Engineer: A tryptophan sits one residue from the end of our target, an aminoglycoside phosphotransferase domain-containing protein from Aspergillus lentulus.

The target sequence: MSLTSTNTGKKYIVMERIAGQSLLSSWPQLGFPEKETVVSTLRQYFIELRQLPSPSYYGSLGKRPLLNGIFWAGEPDPAVNGPFTSNEDLIEAMARKHTHAFGTSIRADVLRHCLPRVLHDQRPTSIHGNFQRKNIMLQAKEGDAGDDSAKLQVVVIDWEKSGWYPAYWEYCLAYCALRFDDDWCLWVDKVLDPFVSEAALLYQIRLELWS

The starting 94-residue minibinder: MKSASYYLRQLLRASGGSRESIRKFVEIFRENIDDPEAALEKFLELFENGEELKDRLKREMGEKGYKEFLKKLKFLVENNDPEEAVNFLEDLVR

Predicted structure:
Amino acid sequence: MSLTSTNTGKKYIVMERIAGQSLLSSWPQLGFPEKETVVSTLRQYFIELRQLPSPSYYGSLGKRPLLNGIFWAGEPDPAVNGPFTSNEDLIEAMARKHTHAFGTSIRADVLRHCLPRVLHDQRPTSIHGNFQRKNIMLQAKEGDAGDDSAKLQVVVIDWEKSGWYPAYWEYCLAYCALRFDDDWCLWVDKVLDPFVSEAALLYQIRLELWS
Amino acid sequence: MKSASYYLRQLLRASGGSRESIRKFVEIFRENIDDPEAALEKFLELFENGEELKDRLKREMGEKGYKEFLKKLKFLVENNDPEEAVNFLEDLVR
Repeated sequence: MSLTSTNTGKKYIVMERIAGQSLLSSWPQLGFPEKETVVSTLRQYFIELRQLPSPSYYGSLGKRPLLNGIFWAGEPDPAVNGPFTSNEDLIEAMARKHTHAFGTSIRADVLRHCLPRVLHDQRPTSIHGNFQRKNIMLQAKEGDAGDDSAKLQVVVIDWEKSGWYPAYWEYCLAYCALRFDDDWCLWVDKVLDPFVSEAALLYQIRLELWS
Repeated sequence: MKSASYYLRQLLRASGGSRESIRKFVEIFRENIDDPEAALEKFLELFENGEELKDRLKREMGEKGYKEFLKKLKFLVENNDPEEAVNFLEDLVR
């Protein structure tokens, strides 16, 4: 028995058990090498996603409004919902959302004053819009029966929230979805460029702005 | 005037505020997504002061505000899978 056969046999059994599972379900069962492989594959996907040519708008695909509760106002209101032509208009929409939810207040003016100092962006970036382990599927890669067919294929699903957002937005959404109950939170910045200050700020205000 | 998150927090805390009760809230709304008012009424029936809470919500929000609140709950449940909705609501209650 070669070292390759021993390693391949163990990986093959693990991959058969996890095939067809989401990364959320399978993550506790992955060893460090499997985690590295999955994360490296995802990193490459998101590098390619970010290289897509930028359009002249912020919004969901097809110049549609942003699909996030922060930008929802009950009745349609483009000044809150988008699409927007600048990051500044997107930030103003957050302050307008606060006024919509709570009425006129100094708090909305504080947001207008403070958010642009942290939330910088120059052009829209393509994002998944819901990057979480539940939307990452692991599949056994099809191959010859005698070959190393235990290689994992990583498929990202549920692109319905995708669109053109500030560069910081994808990391911020992924951060806000974290539960901090396992080590995934330490791997996310190996997939997505981190925007830690932006994520901390948006995490703090997300429930207020959802209102 | 109170926000939608204020009233939702009050509603969920009145039901006990546990992850189990929050999961039940999400389940009921998913099963009745086309009639969020009926969904909320079904959830309120699960605890003793539910009707009093419903009357308070309607009175404090007004008719228009109550309808907007129901739309917001529908949006939350429709645009997140059940576990996402549960996590968000758990954070809200905390």

Analyst: That is target Trp210, which meets binder helices 1, 5 and 6. All structures and outcomes here are computed, not measured.

Engineer: What does F88M/L92Y do in helix 6?

Analyst: Binder Phe88 rests against target Leu207 and Trp210, while Leu92 grazes that leucine. The predicted effect is strongly negative, with no reliable pose. Losing a ring or crowding the neighboring position could be responsible.

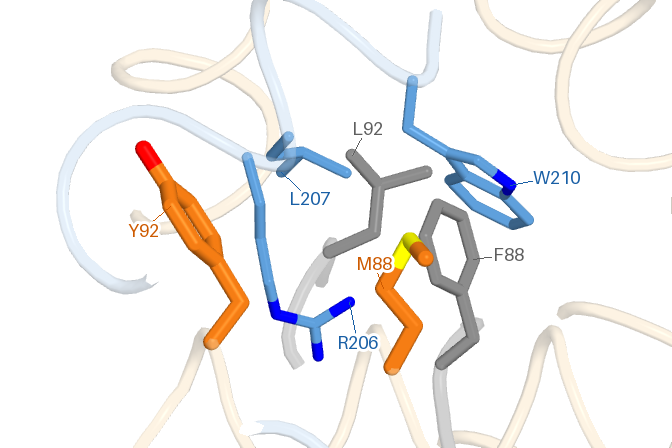
F88M/L92Y near target Arg206, Leu207 and Trp210, with old side chains gray, new ones orange and target residues blue. Here and below, any dashes link polar atoms that lie close in one sampled model; a bond that most other predictions lack is treated as absent in the text.

Engineer: And S3D/L76M?

Analyst: Binder Ser3, in a loop, touches target Phe102; Leu76, in helix 5, touches target Trp210. This design is expected to be a much weaker binder and has no dependable placement. Charge may suit Phe102 poorly.

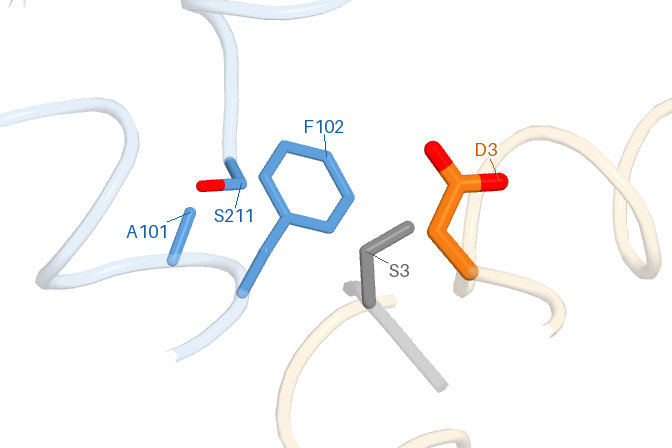
S3D near target Ala101, Phe102 and Ser211.

Engineer: What about E84R/L92I?

Analyst: In helix 6, binder Glu84 hydrogen-bonds to target Asn130 and Gln132 and pairs with Lys134; binder Leu92 is peripheral. The change is expected to reduce affinity sharply. No clear pose emerges, plausibly because arginine repels that lysine.

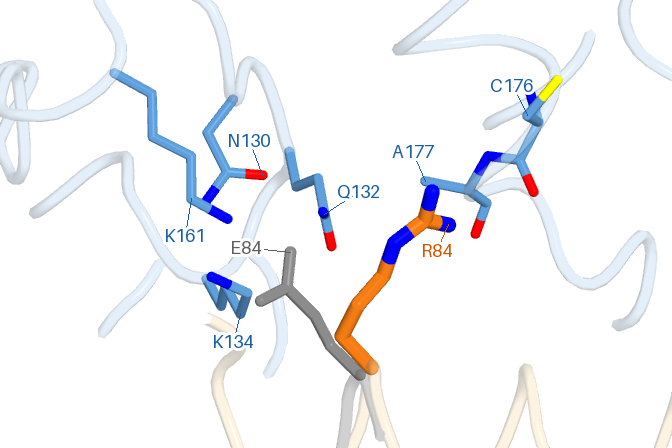
E84R overlaid on the earlier pose, near target Asn130, Gln132 and Lys134.

Engineer: How does S3T/F75H fare?

Analyst: Binder Ser3 meets target Phe102, and Phe75 in helix 5 covers target Asn68, Gly69 and Trp72. The predicted effect is positive, making this the running best. Threonine keeps Phe102, histidine keeps only Trp72, and binder Ala4 and Leu73 reach target Trp210. The helices may seat better, though neither substitution is isolated.

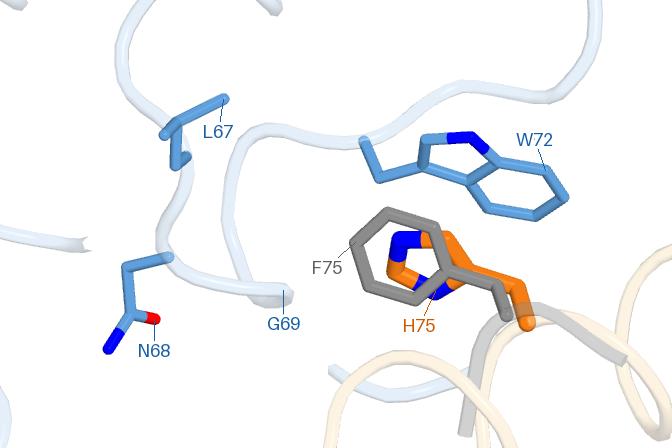
F75H near target Asn68, Gly69 and Trp72.

Engineer: From there, E68Y/K72M/N87F?

Analyst: Binder Glu68 lies near the like-charged target Glu75. Binder Lys72 meets target Trp72, Trp210 and Ser211, and binder Asn87 meets target Arg179. The change is expected to enhance affinity greatly and carries forward.

The pose shifts, with tyrosine spanning target Trp72, Gly74, His100, Ala101 and Phe102. Methionine retains Trp72 and Ser211, and phenylalanine retains Arg179. Trading repulsion for aromatic packing probably helps, but the three share the credit.

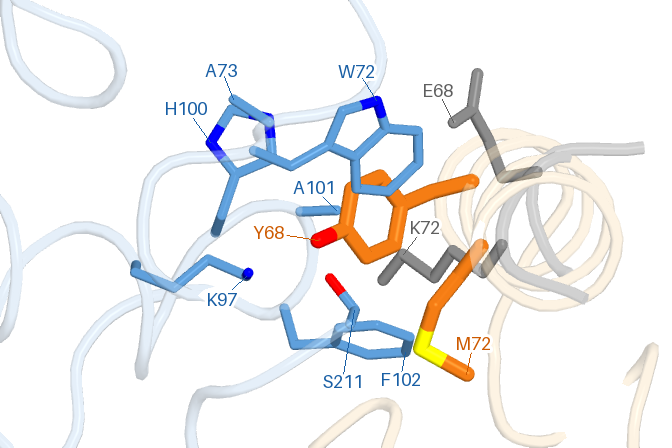
E68Y/K72M near target Trp72, His100, Phe102 and Ser211.

Engineer: What happens with A4P/L76N?

Analyst: Binder Ala4, in helix 1, touches target Phe102; binder Leu76 touches target Trp210. A weaker binder is expected. Proline adds target Ala101, but asparagine only brushes Ser211, suggesting a cost to uncovering Trp210.

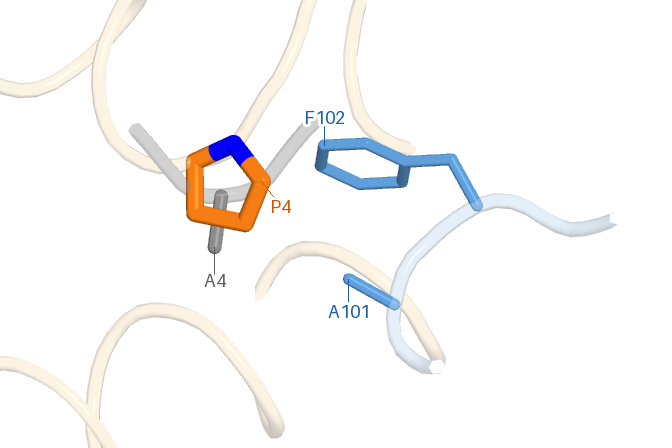
A4P near target Ala101 and Phe102.

Engineer: And K71S/H75L?

Analyst: Binder Lys71 and His75 both touch target Trp72; the lysine also pairs with target Glu75, and the histidine hydrogen-bonds to target Ser211's backbone. The predicted effect is heavily negative, leaving the pose uncertain. Neither replacement can reproduce those polar links, which may explain it.

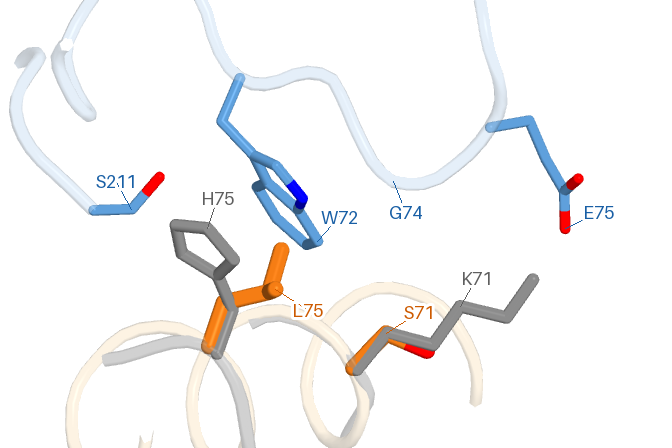
K71S/H75L overlaid on the earlier pose, near target Trp72, Glu75 and Ser211.

Engineer: What of D81H/E84F?

Analyst: Binder Asp81, in a loop, skims target Lys134, while binder Glu84 engages target Lys134 and Gln132. This is expected to reduce affinity greatly. There is no trustworthy pose, perhaps because the lysine loses both nearby acids.

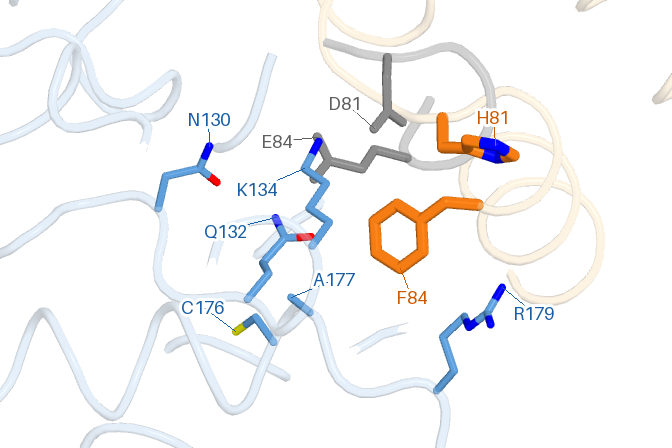
D81H/E84F near target Gln132, Lys134 and Arg179.

Engineer: How about N79W/D81W?

Analyst: Binder Asn79 makes a backbone hydrogen bond to target Lys161, and binder Asp81 skims target Lys134. A far weaker binder is expected. In a different pose, the tryptophans meet target Arg206 and Leu178 through Phe180, respectively. Their bulk may not fit the earlier arrangement.

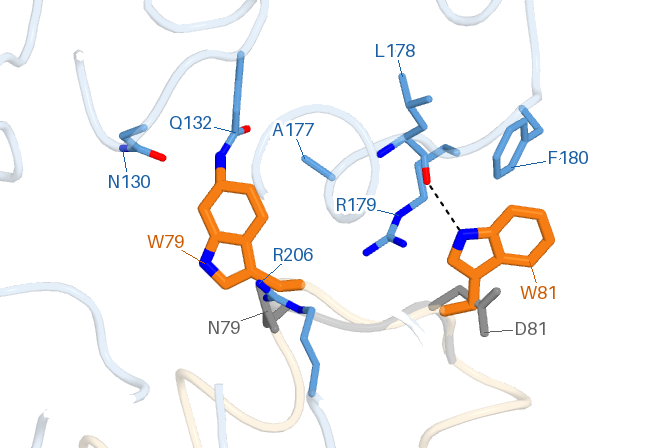
N79W/D81W near target Leu178, Arg179, Phe180 and Arg206, with the old binder overlaid on the new pose.

Engineer: And K2R/Y68F/H75M?

Analyst: Binder Lys2 grazes target Phe102, the tyrosine bridges target Trp72 and Phe102, and the histidine holds Trp72 and Ser211. The predicted effect is strongly negative, without a settled pose. Losing the tyrosine hydroxyl or histidine's hydrogen bond could matter.

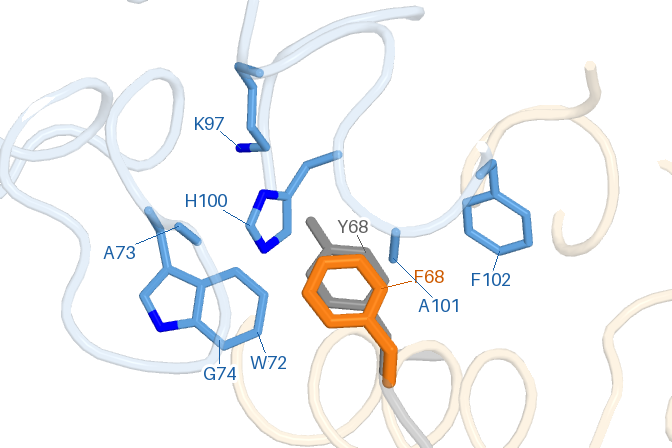
Y68F overlaid on the earlier pose, near target Trp72, Ala73, His100 and Phe102.

Engineer: What does G65R/L76F do in helix 5?

Analyst: Binder Gly65 hardly reaches target Ala101 and Phe102; binder Leu76 lies against target Trp210. This design is expected to be a stronger binder and becomes the running best. Arginine rests on Phe102, and phenylalanine covers target Trp210 and Ser211. Binder Ser5 and Tyr68 gain hydrogen bonds to target Trp210 and Ala73, respectively, and binder Leu8 regains Trp210. Fuller enclosure of the tryptophan is a plausible reason.

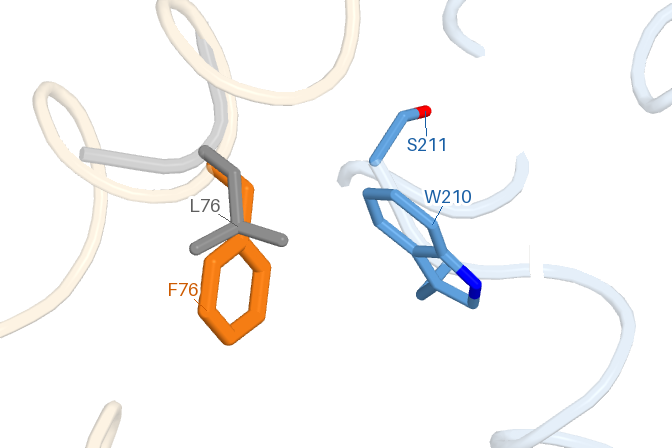
L76F near target Trp210 and Ser211.

Engineer: On that design, K71S/H75N/E84I?

Analyst: Binder Lys71 pairs with target Glu75, the histidine holds target Trp72 and Ser211, and binder Glu84 now pairs with target Arg179. The change is expected to reduce affinity sharply. Serine and asparagine contact Trp72 and isoleucine meets target Ala177, which probably cannot repay the lost salt bridges.

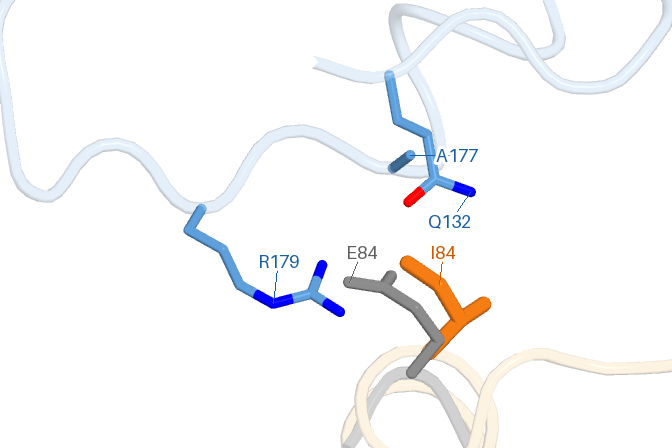
E84I near target Gln132, Ala177 and Arg179.

Engineer: And A4I/H75N?

Analyst: Binder Ala4 nestles against target Ala101 and Phe102, bonding backbone to backbone with the former; binder His75 holds target Trp72 and Ser211. The predicted effect is negative. Asparagine hydrogen-bonds to both of histidine's partners, but isoleucine trades Ala101 for target Trp210, and binder Tyr68 and Phe69 lose Phe102. Extra bulk may disturb that cluster.

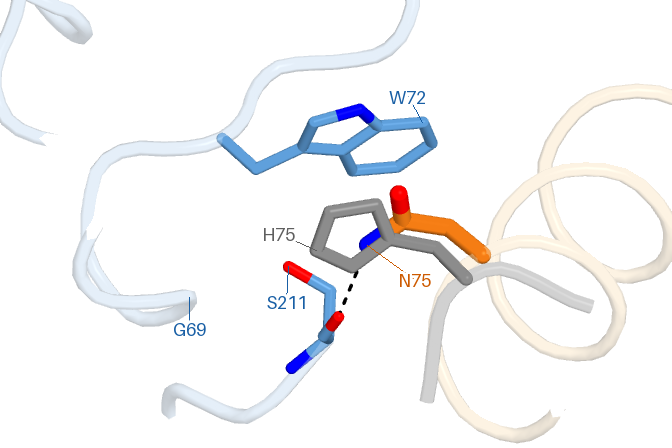
H75N near target Gly69, Trp72 and Ser211.

Engineer: What about K2F/F87Y?

Analyst: Binder Lys2 grazes target Phe102, and binder Phe87 leans on target Arg179. Predicted affinity is essentially unchanged, so the running best stays. Both replacements repeat those contacts, suggesting the added ring and hydroxyl find little to do.

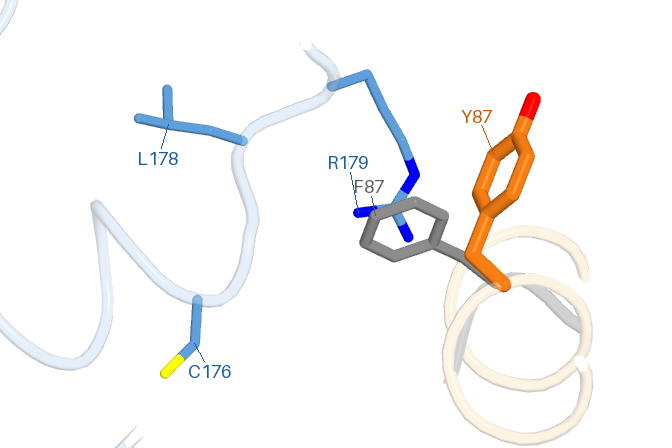
F87Y near target Cys176, Leu178 and Arg179.

Engineer: How does A4L/H75F/L92S fare?

Analyst: The binder's alanine meets target Ala101 and Phe102, its histidine meets Trp72 and Ser211, and its leucine brushes Leu207. A much weaker binder is expected. Serine contacts Leu207 and phenylalanine touches target Gly69 and Trp72, but binder Leu4 keeps only Phe102. Hydrogen bonds to Ala101 and Ser211 vanish, as do those from binder Ser5, likely weakening the fit.

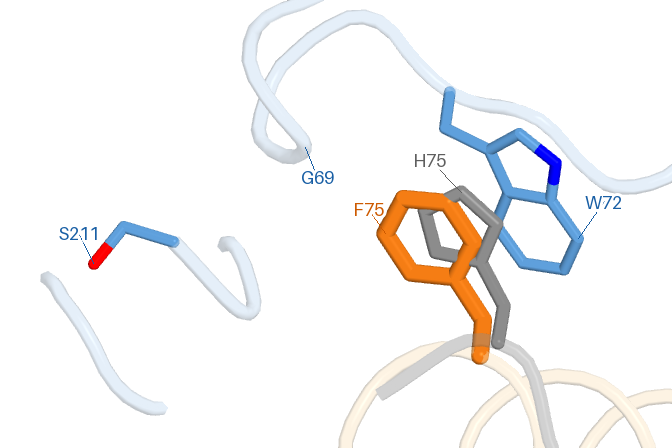
H75F near target Gly69, Trp72 and Ser211.

Engineer: And F69I/F76M?

Analyst: Binder Phe69 touches target Phe102; binder Phe76 covers target Trp210 and Ser211. This is expected to reduce affinity. The replacements keep those partners, yet binder Ser5 loses its hydrogen bonds and binder Leu8 leaves Trp210. The rings may help position helix 1.

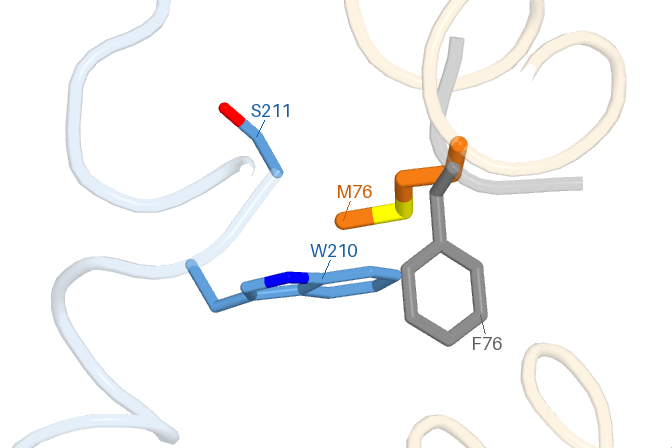
F76M near target Trp210 and Ser211.

Engineer: What happens with A4P/S5R/F76A?

Analyst: The binder's alanine bonds to target Ala101, its serine bonds to Leu207 and Trp210, and its phenylalanine covers Trp210 and Ser211. The predicted effect is strongly negative. Proline loses Ala101, while binder Ala76 keeps its partners with less surface. Arginine bonds to the target backbone around Trp210 but approaches target Lys97. Repulsion, thinner packing and proline's missing backbone hydrogen could each contribute.

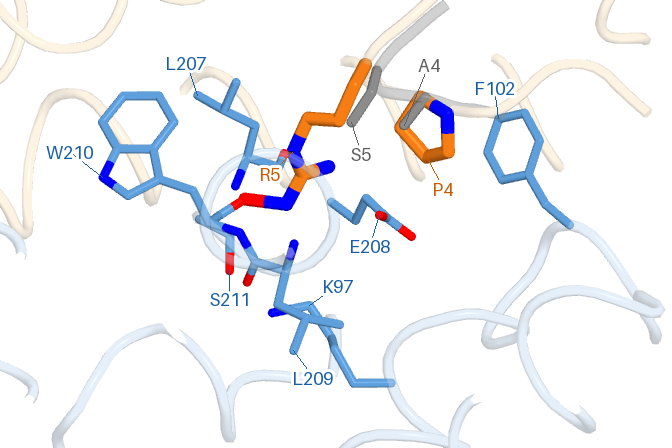
A4P/S5R near target Lys97, Phe102, Leu207 and Trp210.

Engineer: Which design is best overall?

Analyst: The one combining S3T/F75H, E68Y/K72M/N87F and G65R/L76F, expected to be a far stronger binder than the start.

Its sequence: MKTASYYLRQLLRASGGSRESIRKFVEIFRENIDDPEAALEKFLELFENGEELKDRLKREMGEKRYKYFLKMLKHFVENNDPEEAVFFLEDLVR

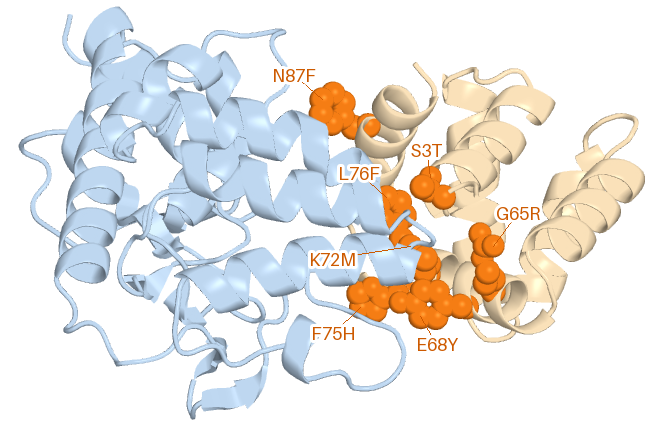
The final complex, target pale blue and binder pale orange, with side chains that differ from the start as orange spheres.

Engineer: So what does this target want?

Analyst: The predictions favor hydrophobic cover for its rings: binder Leu8, Met72, Leu73, Phe76 and Phe88 around target Trp210, and binder Tyr7, Tyr68 and Phe69 against target Phe102. They favor small, hydrogen-bonding residues at binder positions 4 and 5, and a histidine at 75 that touches target Trp72 while bonding to Ser211. Complementary charges complete the interface, with binder Lys71, Glu84 and Asp91 facing target Glu75, Arg179 and Arg206, respectively.

They disfavor removing the binder's acid at 84, replacing its histidine at 75, shrinking 76, or adding bulk at 4, 79 and 81. Every design changes several residues, so these single-position preferences remain inferences.